An arginine on a loop just beyond a β-strand marks this site on a MATH domain-containing protein from Lotus japonicus. Facing it is a 78-residue minibinder. All structures and outcomes here are computed predictions, untested by experiment.

Target: MSFQMEDNSIHGWSVSQCTSKDFKAGVTCSVQRPNQLWHVTVKEFQCGDNVYCGVVLDVIQPATELQSFRTMVSLINKIDVNKTIRIDQFVKYAHGSVRFSVPRLLLLKDLLDPSSGFLMDDTIYFEASVPFVASPYHF

Starting binder: MKINKEKIIEVTREVFEEISPKQPYFVEIEVDDIVYIGTEFDGGFIEVEIGKNKVKITLKDENYKKDYEKLVEKIKKL

That arginine, target Arg104, forms a salt bridge with binder Glu17 and hydrogen-bonds to the binder backbone at Ser20 and Pro21. The binder's first helix lies against target Phe45, Cys47 and Tyr52, while its first strand pairs with target Arg99 and Ser101. Below, residues numbered 45 or higher are the target's, and the rest are the binder's. Each candidate is built on the reference, the best design so far.

There is reason to expect that p.Phe16Tyr + p.Glu17Asn + p.Phe26Met + p.Glu30Phe makes binding weaker. Neutral Asn17 still reaches target Tyr52 but loses the salt bridge and a hydrogen bond to Asn50, while Met26 keeps only Pro103 of the old ring's partners. These losses probably outweigh Phe30's new packing against Arg99.

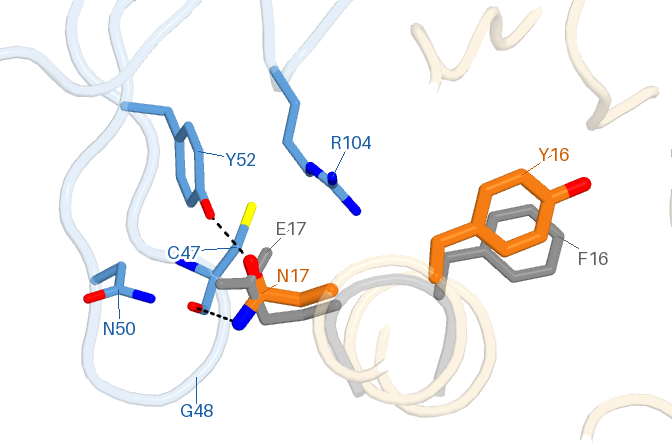
Replacements p.Glu17Asn and p.Phe16Tyr near target Cys47, Asn50, Tyr52 and Arg104, with old side chains gray, new ones orange and target residues blue. Throughout, dashed lines are the polar contacts of just the one model drawn; a bond that most other predictions lack is treated as absent in the text.

In this model, p.Arg13Lys + p.Pro21Ala appears to leave the binder far worse at binding. Arg13 rests against target Phe45 in the reference, but the candidate cannot be placed reliably. Losing either the flat guanidinium group or the proline near Arg104 could be responsible.

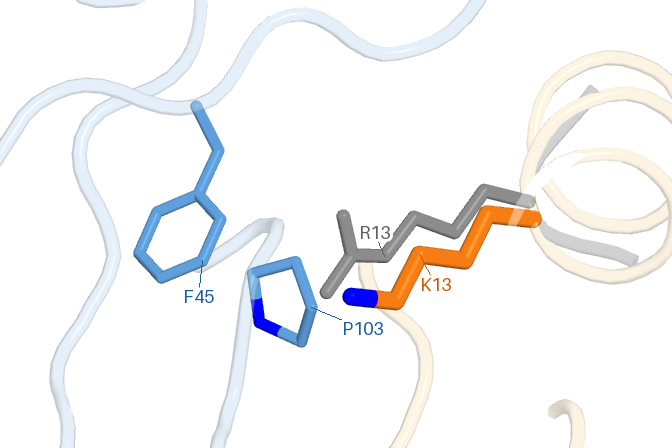
Replacement p.Arg13Lys, laid onto the reference pose, with target Phe45 and Pro103.

The p.Ser20Tyr + p.Pro24Gln variant should bind more tightly than the reference. Tyr20 keeps the backbone hydrogen bond to target Arg104, and Gln24 adds one where proline only grazes it. Binder Lys22 also gains a hydrogen bond to Tyr52. The loop may settle better around the arginine, though neither replacement can be credited alone. Both pass into the new reference.

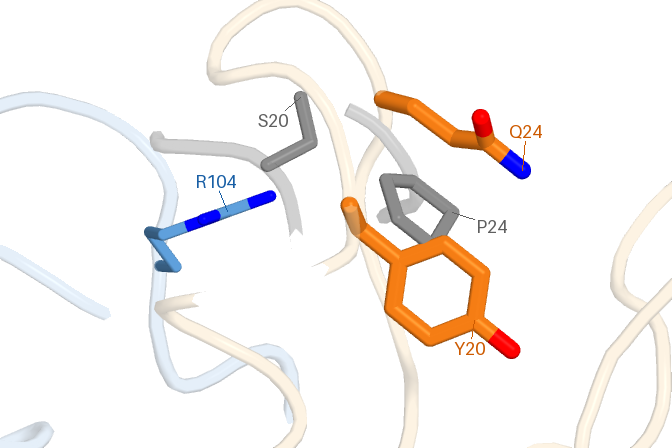
Replacements p.Ser20Tyr and p.Pro24Gln beside target Arg104, with the old binder laid onto the new pose.

We can expect p.Lys22Glu + p.Val31Ile to make binding much weaker. Glutamate might relieve Lys22's repulsion with target Arg104, but it cannot donate a hydrogen bond to Tyr52 as lysine can, and isoleucine may crowd Val98. No dependable pose emerges to distinguish these effects.

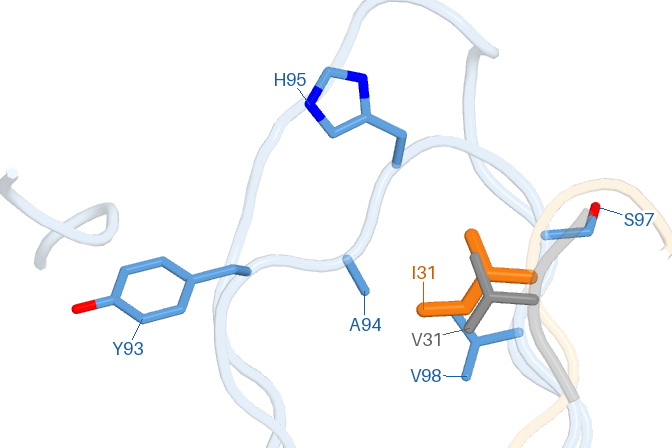
Replacement p.Val31Ile near target Ala94, His95 and Val98.

In the model, p.Arg13Leu + p.Glu17Gly appears to leave a far poorer binder. Both positions let go of the target patch around Phe45, Cys47 and Tyr52, and the salt bridge disappears, as do the backbone bonds from Tyr20 and Pro21 to Arg104. The helix contacts may therefore help position the loop.

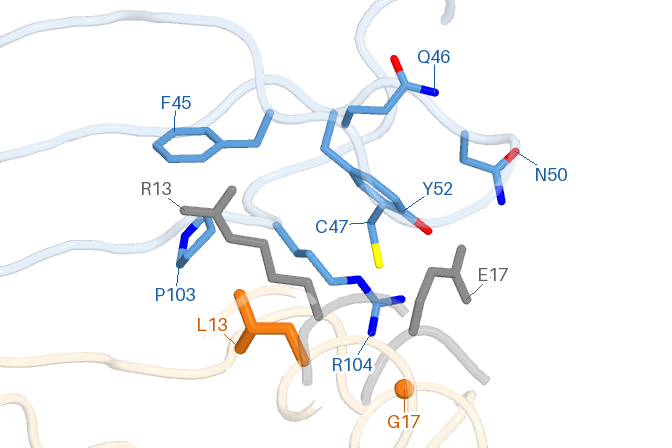
Replacements p.Glu17Gly and p.Arg13Leu with target Phe45, Cys47, Tyr52 and Arg104.

The p.Glu28Gln + p.Ile29Met candidate is predicted to bind far less tightly than the reference. Its placement is uncertain. Glu28 pairs with target Ser101 through backbone atoms that glutamine shares, so that contact explains little. Flexible methionine may fit against Phe100 less well than branched, strand-favoring isoleucine.

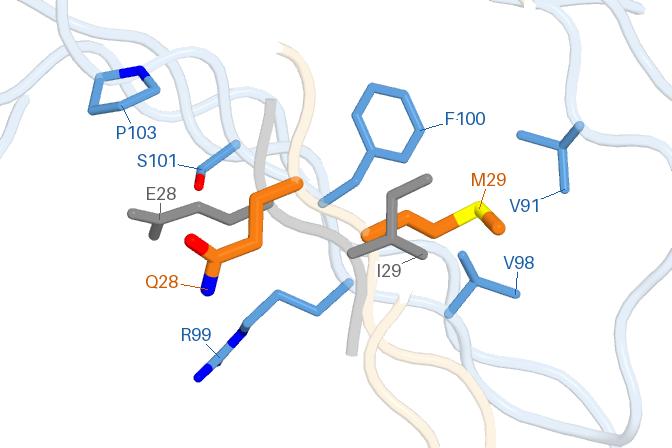
Replacements p.Ile29Met and p.Glu28Gln opposite target Phe100, Ser101 and Pro103.

There is reason to expect that p.Phe16Leu + p.Glu28Leu greatly weakens binding. The model finds no convincing arrangement. Phe16 only brushes target Arg104 in the reference, whereas Glu28 lies against Pro103, so a disturbed strand edge is plausible, though an effect on the binder's fold is also possible.

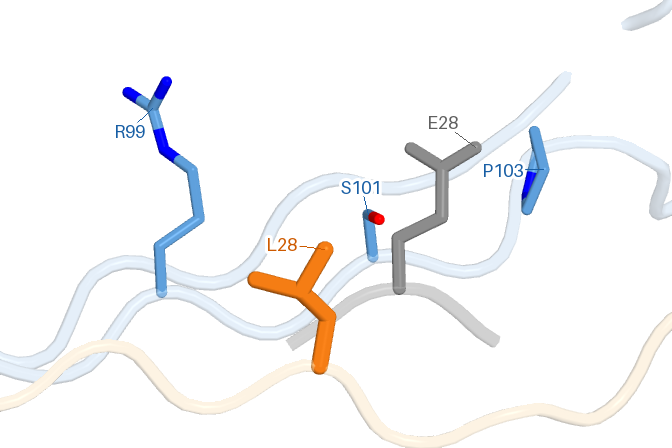
Replacement p.Glu28Leu with target Arg99, Ser101 and Pro103.

As modelled, p.Pro21Leu + p.Lys22Glu leaves the binder much worse at binding. Leu21 loses the backbone bond to target Arg104, Glu22 loses the bond to Tyr52, and the binder docks differently. A complementary charge near the arginine seems insufficient to hold this loop.

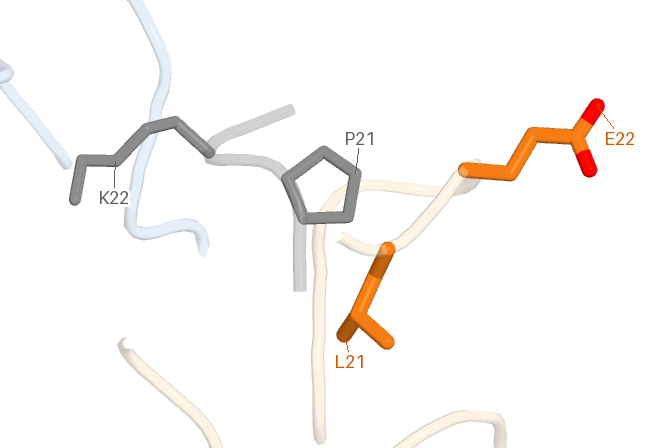
Replacements p.Lys22Glu and p.Pro21Leu, with the old binder laid onto the new pose and no target residue near enough to draw.

The p.Tyr25Glu + p.Phe26Thr + p.Glu28Gln + p.Glu40Met variant should bind far less tightly than the reference. It removes the rings covering target Ile87, Val102, Pro103 and Arg104, along with Glu40's hydrogen bond to Gln89. Lost nonpolar packing could explain why no clear pose remains.

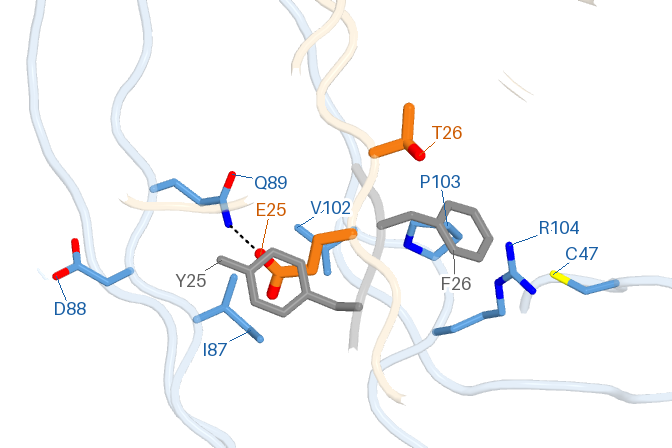
Replacements p.Tyr25Glu and p.Phe26Thr near target Ile87, Val102, Pro103 and Arg104.

We can expect p.Arg13Asp + p.Glu17Lys + p.Phe26Ile + p.Glu28Ala to make binding much weaker. Lys17 puts a positive charge in place of target Arg104's salt-bridge partner, and Asp13 may be too short to reach Phae45. Both explanations are tentative, since the docking is unresolved.

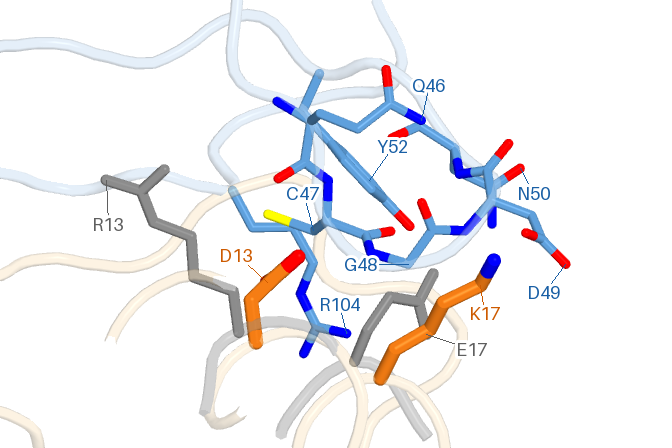
Replacements p.Glu17Lys and p.Arg13Asp, laid onto the reference pose, with target Cys47, Asn50, Tyr52 and Arg104.

In this model, p.Pro21Ser + p.Val31Ala + p.Glu40Asp + p.Phe41Tyr appears to leave the binder better at binding. Ser21 keeps the backbone bond to target Arg104, so proline is not required there. Ala31 and Asp40 draw back from Val98 and Gln89, and position 41 still has no lasting contact. Glu17's salt bridge and Lys22's bond to Tyr52 vanish, but so does Lys22's unfavorable proximity to Arg104. The contacts do not readily explain the gain. All four replacements join the reference.

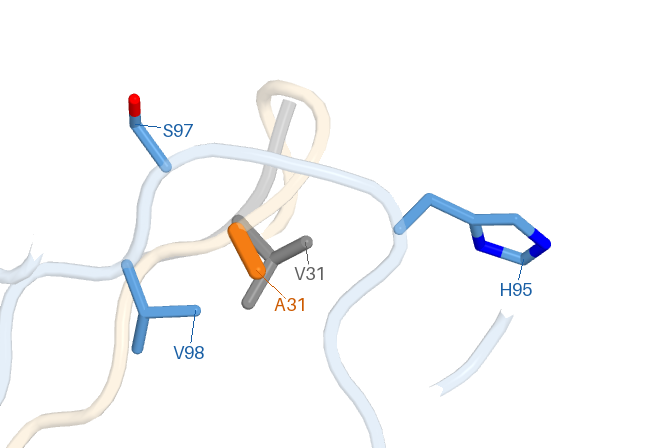
Replacement p.Val31Ala beside target His95, Ser97 and Val98.

The p.Ser21Asp + p.Phe26Leu + p.Glu28Leu + p.Asp32His candidate is expected to bind far less tightly than this reference. It has no trustworthy pose. Both side chains lying against target Pro103 change, as does the aspartate bonded to His95, perhaps loosening both ends of the paired strand.

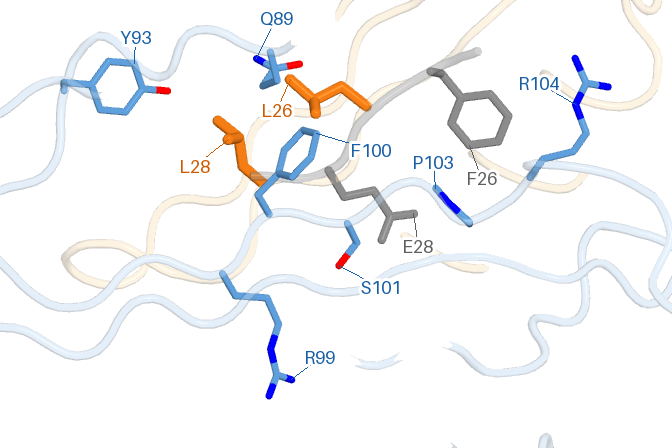
Replacements p.Glu28Leu and p.Phe26Leu, laid onto the reference pose, with target Ser101, Pro103 and Arg104.

There is reason to expect that p.Glu14Leu + p.Asp32Trp makes binding much weaker. Trp32 still touches target His95 but lacks aspartate's hydrogen bond, and Leu14 leaves Gly48. The binder shifts and Glu17 loses Cys47 and Asn50, suggesting that changes at the edges can reach central contacts.

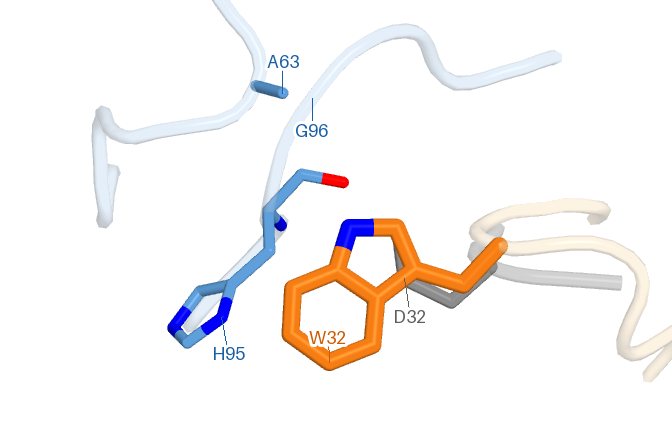
Replacement p.Asp32Trp near target Ala63, His95 and Gly96.

As modelled, p.Glu28Asp + p.Ile29Val + p.Glu30His + p.Ala31Arg leaves a far poorer binder. It rewrites the strand running along target Arg99 to Ser101, and the complex becomes ill-defined. Aspartate suits strands poorly and valine offers Phe100 less surface, either of which might undermine the pairing.

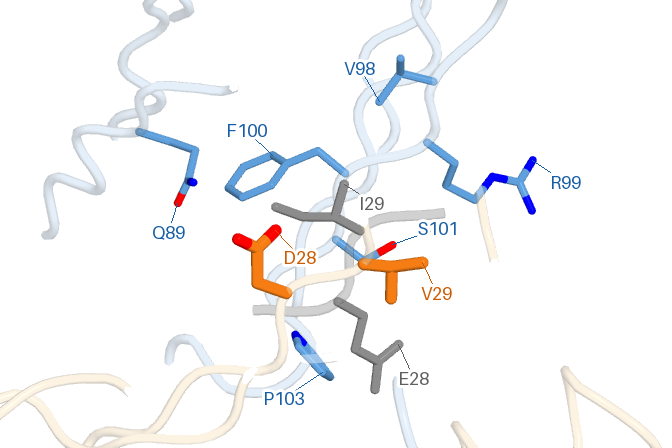
Replacements p.Glu28Asp and p.Ile29Val, laid onto the reference pose, with target Arg99, Phe100 and Ser101.

The p.Tyr25Val + p.Asp32Arg variant should bind much less tightly than the reference. Tyr25 spans target Ile87 and Val102 and hydrogen-bonds to the Asp88 backbone, a reach valine lacks. Arginine may also suit His95 less well than aspartate, though no reliable pose shows this.

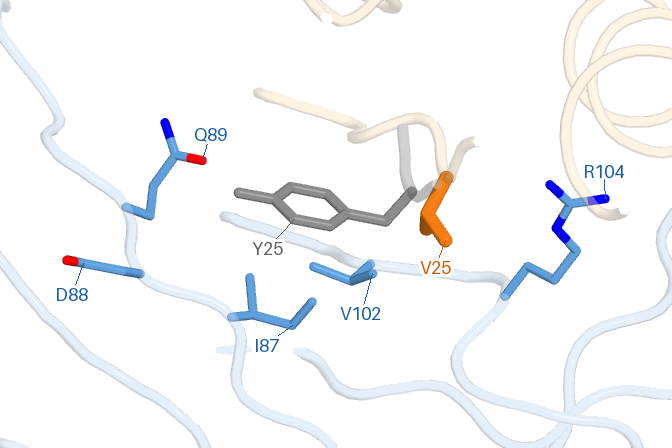
Replacement p.Tyr25Val, laid onto the reference pose, with target Ile87, Asp88 and Val102.

We can expect p.Tyr20Asn + p.Tyr25Ala + p.Glu30Ile + p.Tyr36Lys to weaken binding greatly. The binder's position is again uncertain. In the reference, Tyr20 and Glu30 bond through their backbones and Tyr36 has no persistent target contact, so losing the Tyr25 ring is the readiest explanation, though it is not isolated.

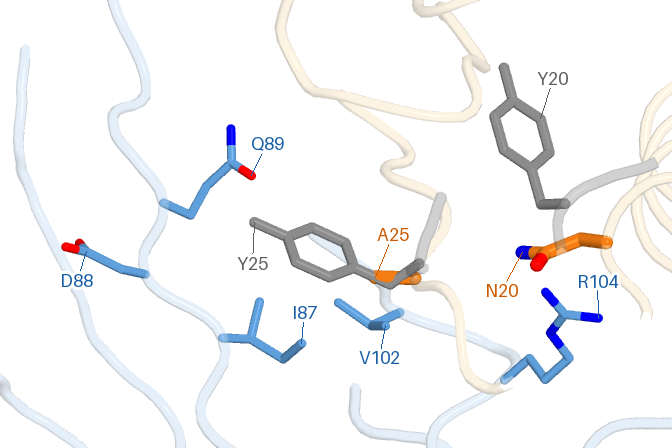
Replacements p.Tyr25Ala and p.Tyr20Asn, laid onto the reference pose, with target Ile87, Val102 and Arg104.

The best design overall carries p.Ser20Tyr + p.Pro21Ser + p.Pro24Gln + p.Val31Ala + p.Glu40Asp + p.Phe41Tyr. It is predicted to bind far better than the starting binder, with a confidently modelled interface.

Final binder: MKINKEKIIEVTREVFEEIYSKQQYFVEIEADDIVYIGTDYDGGFIEVEIGKNKVKITLKDENYKKDYEKLVEKIKKL

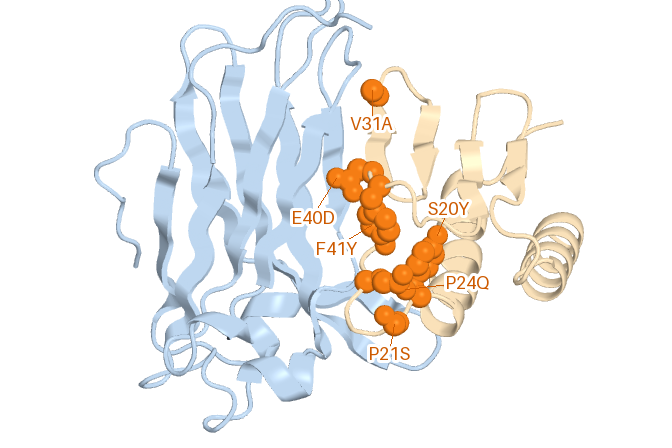
The final complex, with the target pale blue, the binder pale orange and side chains that differ from the start as orange spheres.

The predictions favor a binder that offers target Arg104 backbone hydrogen bonds, here from positions 17, 20 and 21; a salt bridge appears dispensable. On the helix they favor Arg13 against target Phe45 and Cys47, and Glu17 bonded to Asn50 and Tyr52. In the loop they favor aromatic rings, with Tyr25 over Ile87 and Val102, and Phe26 over Pro103 and Arg104. Beyond these, they favor branched hydrophobic residues at 27 and 29 against Phe100, backbone pairing from Glu28 and Glu30 to Ser101 and Arg99, and Asp32 bonded to His95. A small side chain suffices at 31.

Because replacements always come in groups, the cautions are inferences. The predictions argue against removing the loop's rings at 25 and 26, replacing Arg13 or Ile29, putting glutamate at 22, or exchanging the acidic side chains at 17, 28 and 32.